The target is a CBS domain-containing protein from Myxococcales.

Target sequence: MLCEEIMKRDVELVRPYDNLHTAARKMRDKGVGFLPVVDDQGKPVGTLTDRDITVRVSSQDHRPSNVSVREAMSPGAVTCRRWDDIHIAENLMARNQKSRIICVDESGVLIGVISLSDIAKMEEGPRAAEVLREVAQREAHPTVV

Starting minibinder sequence: MSEEEEDYLFLKDFLEMLKFHYRRAERLYKKASGAKREEAERKLESLAEDIELIEKEIEKEEERRRQ

Backbone model:
Amino acid sequence: MLCEEIMKRDVELVRPYDNLHTAARKMRDKGVGFLPVVDDQGKPVGTLTDRDITVRVSSQDHRPSNVSVREAMSPGAVTCRRWDDIHIAENLMARNQKSRIICVDESGVLIGVISLSDIAKMEEGPRAAEVLREVAQREAHPTVV
Amino acid sequence: MSEEEEDYLFLKDFLEMLKFHYRRAERLYKKASGAKREEAERKLESLAEDIELIEKEIEKEEERRRQ
């Protein structure tokens, strides 16, 4: 199964200079907790999650209205290509401790997003359970209090 | 509207979004089994932590307004 066969194509995006109000509204309106951050050419430069927003706004040093996506995002992106086998995406998720991978074209432009839950729906076996367990164990970093 | 009022409304709106996602994850947890159930459970835990943090920020802002 190829990455392009499972990826979600209708993906909301944000730019590094957007503020967190814009990002949170997009998450709410689309029912998602994850937004790719892209540059002016559509190339991924980072990712933003609802957890990223939570951590940033719970800091006493920041006003939510003055925080940019760049300041809150996880910089960089783990990517796969459209014709990669989904096994490659699973390995990238496990190795990088990410539950989502950005799919790009030949120019590095975002064309979709693959989530671990979408893969788990398709694979329904011991493999999906193993990947989910590996990601969960590697994500055991302390939450901000 | 002032920046303080915008931030307060943002926190309230963001909390409601987190609670909406929490309720959705609860429904998935009740229907799922195996690896899908474990994933939904982790999502519930993560959202519960985030909800608590945002509730604390709202409480701090409400206390400030009383002063």
């Amino acid at each position: 199964m190829l990455c392009e066969e499972i990826m979600k194509r209708d993906v909301e995006l944000v730019r590094p200079y957007d503020n967190l109000h814009t990002a949170a509204r997009k998450m709410r309106d689309k029912g998602v907790g994850f937004l790719p951050v892209v540059d002016d050419q559509g190339k991924p430069v980072g990712t933003l999650t609802d957890r990223d927003i939570t951590v940033r706004v719970s800091s006493q040093d920041h006003r939510p209205s003055n925080v940019s996506v760049r300041e809150a995002m996880s910089p960089g992106a783990v990517t796969c290509r459209r014709w990669d086998d989904i096994h490659i995406a699973e390995n990238l998720m496990a190795r990088n401790q990410k539950s989502r991978i950005i799919c790009v074209d030949e120019s590095g432009v975002l064309i979709g997003v693959i989530s671990l839950s979408d893969i788990a729906k398709m694979e329904e076996g011991p493999r999906a359970a193993e990947v989910l367990r590996e990601v969960a164990q590697r994500e055991a970093h302390p939450t901000v209090v | 509207m002032s920046e303080e009022e915008e931030d307060y409304l943002f926190l309230k709106d963001f909390l409601e979004m987190l609670k909406f996602h929490y309720r959705r994850a609860e429904r998935l947890y009740k229907k799922a089994s195996g690896a899908k159930r474990e994933e939904a459970e982790r999502k519930l835990e993560s959202l519960a932590e985030d909800i608590e943090l945002i509730e604390k920020e709202i409480e701090k802002e409400e206390e400030r307004r009383r002063q």

All structures and binding effects described here are computed predictions, and none has been measured.

What happens when the starting binder takes E3W and E49S? Glu3, on its first helix, forms a salt bridge and a backbone hydrogen bond with target Arg63, while Glu49, on its second, pairs with target Arg51.

Result: The variant comes out behind in the prediction. Trp3 rests against target Pro64, and Ser49 only grazes Arg51. Giving up acidic partners for both arginines is the likely cost, though the substitutions cannot be judged separately.

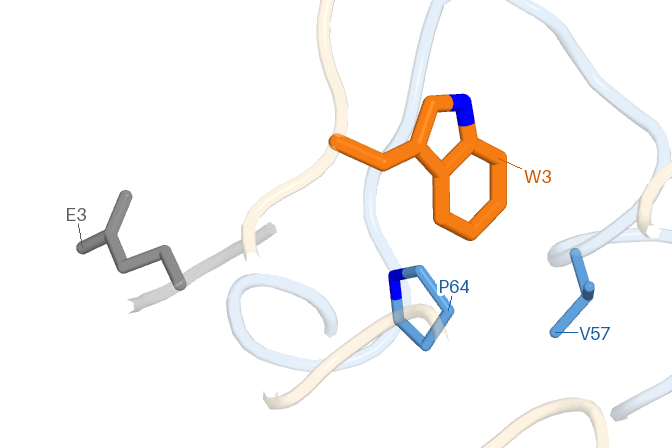
E3W near target Val57 and Pro64, with the old binder laid onto the new pose, the old side chain gray, the new one orange and target residues blue. Only one of the repeated predictions is pictured each time, with dashes for its possible hydrogen bonds; the description keeps to bonds found in a majority of the models.

How does the starting binder respond to M17V and K36I? Met17 lies against target Met27 and Arg28, and Lys36 just brushes target Ala120 and Leu132.

Result: The pair is predicted to stabilize the complex, and this variant becomes the template, the design on which further substitutions are made. Val17 keeps methionine's partners, while Ile36 stays in slight contact with Leu132. A compact, less flexible side chain may suit position 17, but either change could be responsible.

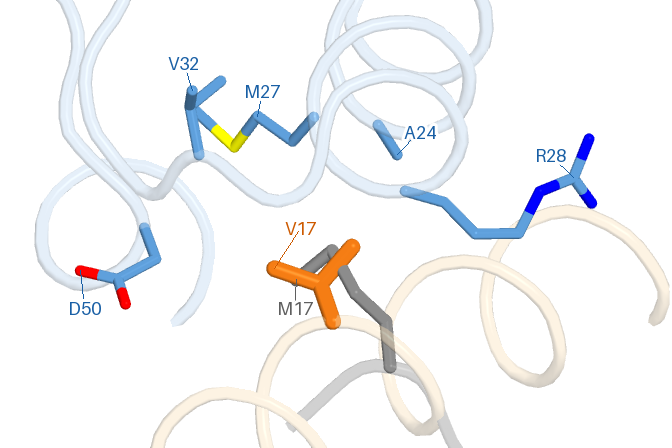
M17V among target Ala24, Met27, Arg28, Val32 and Asp50.

What do D7T, L11A and A35M do together? Binder Asp7 touches target Pro64, pairs with Arg63 and hydrogen-bonds to the side chain and backbone of Ser65. Leu11 and Ala35 lightly touch target Val57 and Ala129, respectively.

Result: This variant is far inferior by the score. Thr7 hardly reaches the target, Ala11 has no lasting contact, and Met35 meets target Arg133. Binder Glu6 takes up bonds to Arg63 and Ser65, but probably cannot make up for the aspartate.

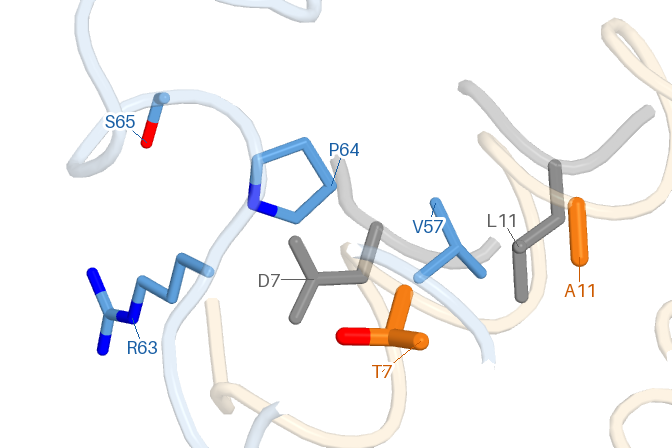
D7T and L11A beside target Val57, Arg63, Pro64 and Ser65.

What about F10I, D13N and D50E? Binder Phe10 sits among target Leu20, His21, Ala24, Ile53, Val57, Pro64 and Ser65. Asp13 bonds to target His21 and Arg28, and binder Asp50 pairs with target Arg51 while touching Thr54.

Result: The combination is expected to reduce affinity. Ile10 retains only His21, Pro64 and Ser65, and Asn13 trades the Arg28 salt bridge for a hydrogen bond. Glu50 keeps its partners but approaches the like charge of the target's Asp50. An underfilled hydrophobic pocket at position 10 is one plausible cause.

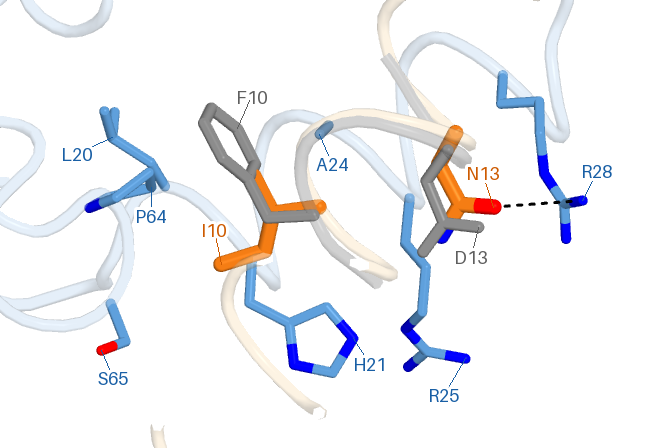
F10I and D13N with target Leu20, His21, Ala24, Arg28 and Pro64.

How does H21Y fare alone? The binder's His21 lies against target Val32 and Gly33 and hydrogen-bonds to their backbone.

Result: Tyrosine is predicted to destabilize the complex. It bonds to target Arg100 and gives up the loop contacts, which suggests that the larger ring cannot settle where histidine does.

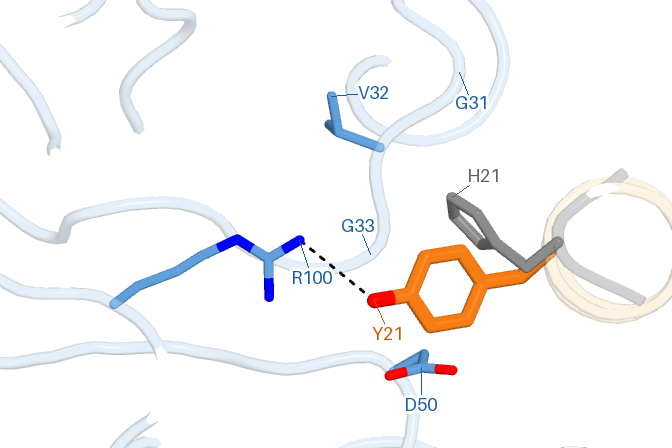
H21Y near target Gly31, Val32, Gly33, Asp50 and Arg100.

What follows from E4M, F20T and R42A? Binder Glu4 leans on target Arg63, Phe20 touches target Gly31, and Arg42 skims target Ala136.

Result: The variant is superior by the score and becomes the template. The new residues touch the target faintly or not at all, so their own contacts do not explain the gain. Elsewhere, binder His21 now bonds to target Asp50 and Ala35 meets target Leu132, perhaps reflecting a small shift in fit.

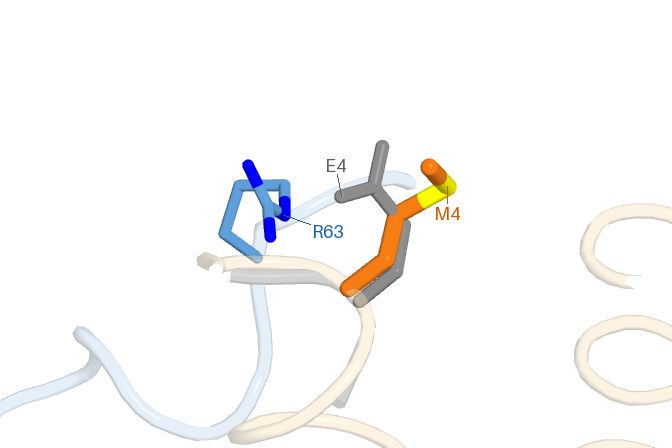
E4M beside target Arg63.

Where do D7M and V17I leave the design? Binder Asp7 ties into target Arg63, Pro64 and Ser65, and Val17 nestles against target Met27 and Arg28.

Result: They leave it behind the template in the prediction. Met7 touches only Pro64, and Ile17 exchanges Met27 for target Ala24. Methionine cannot reproduce the carboxylate's polar bonds, a likely penalty, although isoleucine may contribute too.

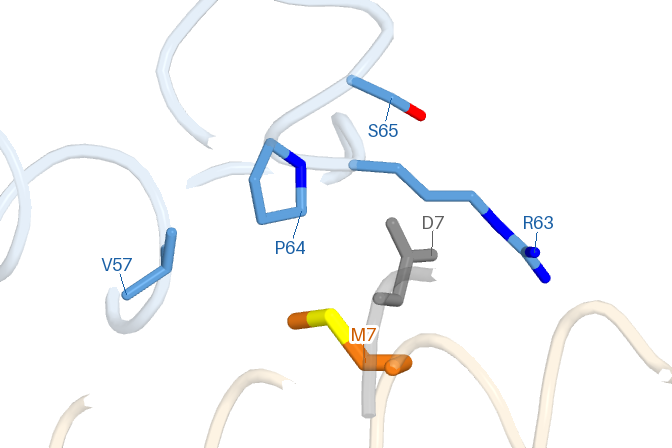
D7M near target Val57, Arg63, Pro64 and Ser65.

What does D50A do by itself? The binder's Asp50, on the second helix, forms a salt bridge with target Arg51 and touches Thr54.

Result: Affinity is expected to fall. Ala50 keeps only the Thr54 contact, and binder Leu53 and Ile54 both lose touch with that threonine. The aspartate appears to supply a charge partner and help seat this stretch of helix.

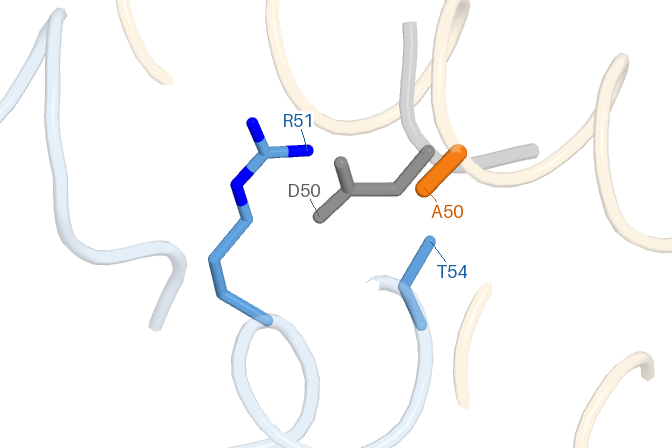
D50A facing target Arg51 and Thr54.

How do F10W, D13E and L53I compare with the template? Binder Phe10 fills the pocket around target Leu20, Ala24 and Val57, Asp13 bonds to target His21 and Arg28, and Leu53 touches target Thr54 and Ser58.

Result: The variant is inferior by the score. Trp10 keeps much of the pocket, but both it and binder Phe14 lose Ala24. Glu13 switches to target Arg25, and Ile53 loses Ser58. The bulkier ring may nudge the helix outward, though its effect is not isolated.

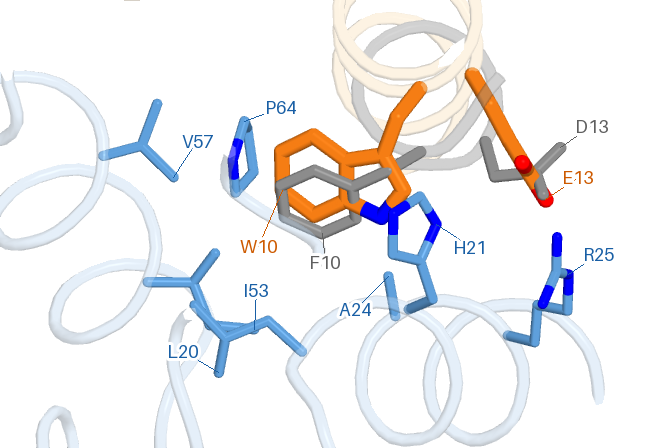
F10W and D13E among target Leu20, His21, Ala24, Arg25, Ile53, Val57 and Pro64.

And when D13E accompanies F14V? Binder Asp13 engages target His21 and Arg28, while Phe14 spans target Ala24, Asp50, Ile53 and Thr54.

Result: These substitutions are predicted to destabilize the complex. Glu13 keeps its partners and adds a salt bridge to Arg25, but Val14 reaches only Ile53. The lost aromatic surface probably outweighs any benefit from the added charge pairing.

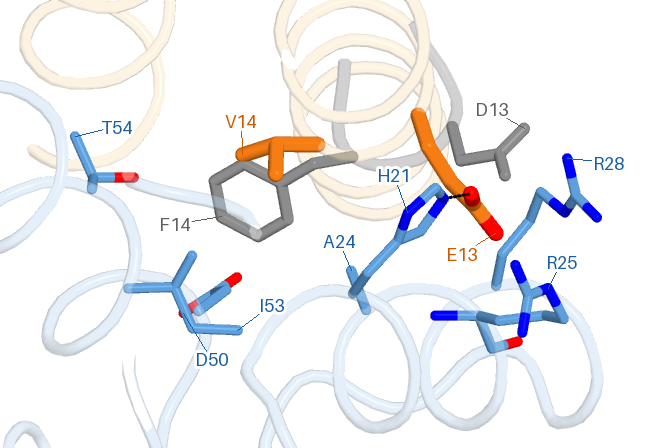
D13E and F14V with target His21, Ala24, Arg25, Arg28, Asp50, Ile53 and Thr54.

What is the effect of F14Q, L18S and R24H? Binder Phe14 covers the patch around target Ala24 and Ile53, Leu18 lies against target Asp50, and Arg24 hydrogen-bonds to the backbone of target Gly31.

Result: The variant comes out far behind in the prediction. Gln14 touches Ile53 and bonds to Thr54 and the Asp50 backbone, Ser18 merely grazes Thr54, and His24 has no stable partner. The new hydrogen bonds seem a poor exchange for hydrophobic side chains on neighboring helical turns.

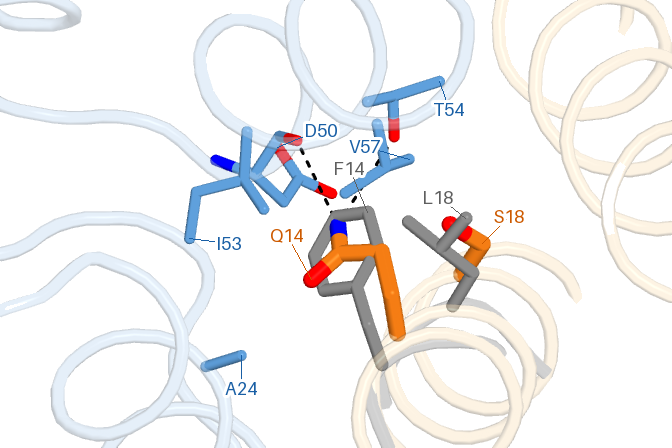
F14Q and L18S near target Ala24, Asp50, Ile53, Thr54 and Val57.

Does E52A make a difference? Glu52, on the binder's second helix, makes no sustained contact with the target.

Result: The prediction is essentially unchanged, and the template stays as it is. Ala52 also lies clear of the target, and alanine fits readily into helices, which may explain the tolerance.

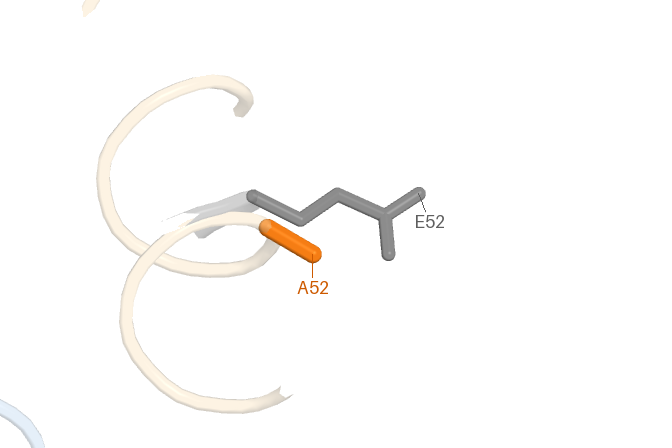
E52A, with no target residue close enough to be drawn.

What comes of M4F with L47P? Binder Met4 only brushes target Arg63, and Leu47, within the second helix, only brushes target Asp50.

Result: The pair is expected to reduce affinity greatly. Phe4 remains marginal and Pro47 has no persistent contact, while binder Leu53 and Ile54 lose target Ser58 and Thr54, respectively. Proline lacks the backbone NH that a helix needs, so distortion of the helix is the likeliest explanation.

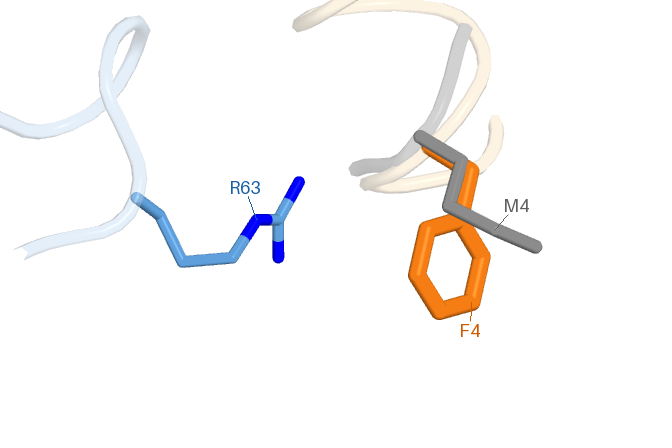
M4F beside target Arg63.

How does R24H behave on its own? Binder Arg24 donates a hydrogen bond to the backbone of target Gly31.

Result: It is about level with the template by the score and is not carried forward. His24 loses the bond, which therefore seems dispensable. This also points to F14Q and L18S as the source of the earlier large drop.

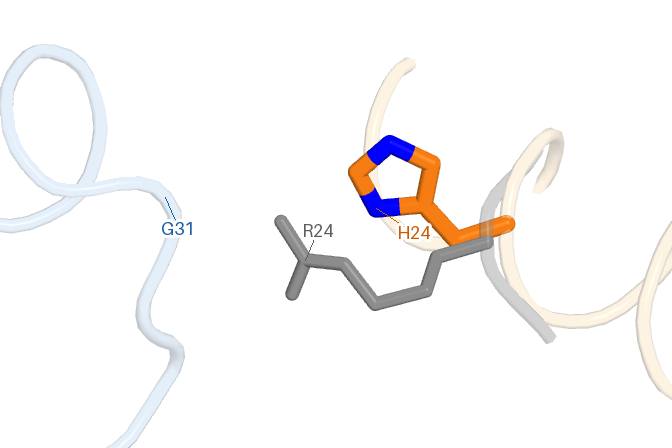
R24H near target Gly31.

What does E38D change? Glu38, on the binder's second helix, forms a salt bridge with target Arg133.

Result: The complex is predicted to be about as stable as before, and the template keeps Glu38. The shorter Asp38 no longer holds the arginine. Salt bridges at an interface's edge compete with water, and this one may be worth little.

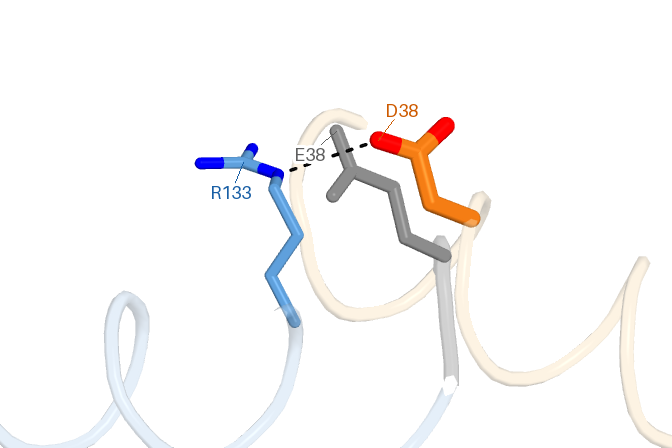
E38D near target Arg133.

What happens with D7Q alone? Binder Asp7 pairs with target Arg63, touches Pro64 and bonds to both the backbone and side chain of Ser65.

Result: Glutamine comes out behind in the prediction. It keeps Pro64 and the backbone bond but loses the salt bridge and the bond to the serine hydroxyl. Together with the threonine and methionine variants, this suggests that the loop favors a short, negatively charged partner.

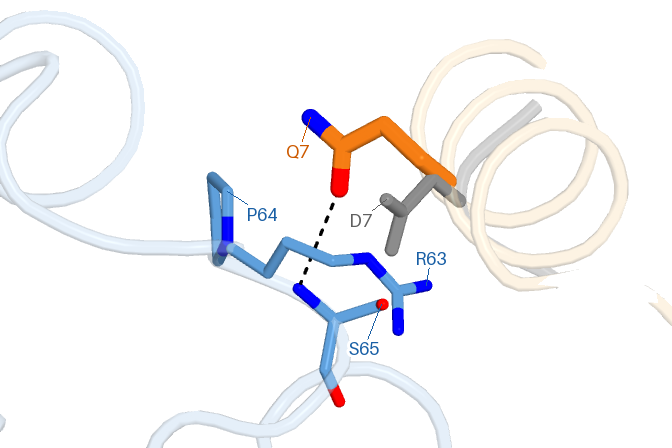
D7Q with target Arg63, Pro64 and Ser65.

How does the template take H21Q? The binder's His21 touches target Val32 and Asp50, hydrogen-bonding to the Val32 backbone and to the aspartate.

Result: The substitution is expected to enhance affinity, and the variant becomes the template. Gln21 bonds to the backbone of target Gly31 and lies along Val32 and Gly33. A slim, flexible amide may follow this loop more closely than histidine, whereas bulky tyrosine loses hold of it.

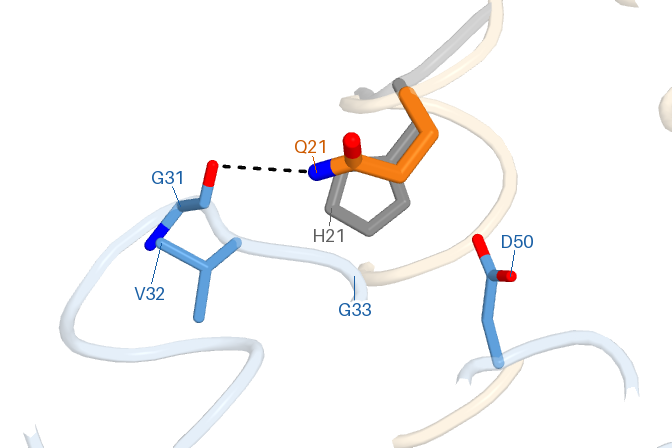
H21Q among target Gly31, Val32, Gly33 and Asp50.

What do E16D and E39S bring? Binder Glu16 rests against target Arg28, and Glu39 against target Leu132.

Result: Predicted affinity hardly moves, and neither substitution is kept. The shorter residues retain the same partners, and binder Ser46 gains a hydrogen bond to target Arg51. Side-chain length seems to matter little for these contacts.

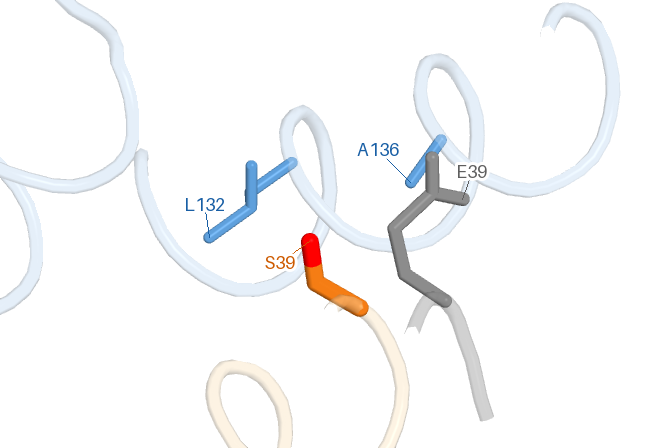
E39S near target Leu132 and Ala136.

What about D13V with R24N? Binder Asp13 hydrogen-bonds to target His21 and pairs with Arg28, while Arg24 bonds to the backbone of target Gly31.

Result: The variant is roughly even with the template in the prediction and is not adopted. Val13 lies against target Ala24, Arg25 and Arg28, and Asn24 scarcely reaches Gly31. Nonpolar contact with alanine and the arginine stems may offset the lost polar bonds.

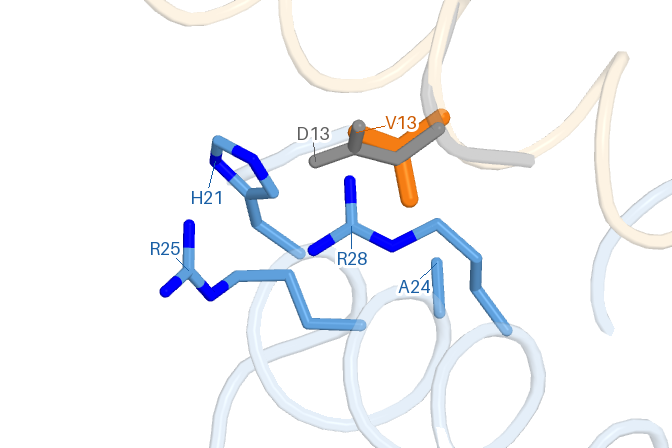
D13V among target His21, Ala24, Arg25 and Arg28.

The best design overall is the template carrying E4M, M17V, F20T, H21Q, K36I and R42A. It is far superior to the starting binder by the score, and its interface is modelled with confidence.

Final sequence: MSEMEEDYLFLKDFLEVLKTQYRRAERLYKKASGAIREEAEAKLESLAEDIELIEKEIEKEEERRRQ

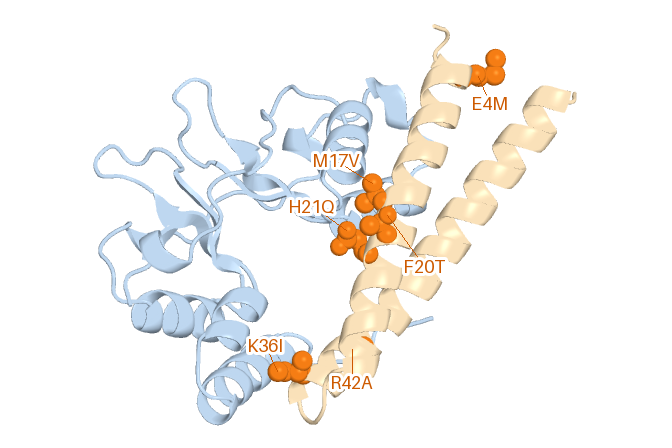
The whole final complex, with the target pale blue, the binder pale orange and the side chains that differ from the start as orange spheres.

The predictions favor a binder whose first helix lays hydrophobic side chains along the target's helices. Phe10 fills the pocket around target Leu20, Ala24, Ile53 and Val57, Phe14 covers Ala24, Ile53 and Thr54, and Val17 and Leu18 extend that face. Every variant replacing either phenylalanine falls behind, although each carries other substitutions too.

Single substitutions give the clearest guidance on the polar positions. The predictions favor aspartate at binder position 7 for target Arg63 and Ser65, aspartate at 50 for target Arg51, and glutamine at 21 for the loop from target Gly31 to Gly33. Binder positions 13, 16, 24, 38, 39 and 52 appear more forgiving, even where a salt bridge or hydrogen bond is lost. The changes to avoid, on these predictions, are removing the charge at 7 or 50, placing a bulky ring at 21, making the hydrophobic face smaller or more polar at 10, 14 and 18, and putting proline inside the second helix.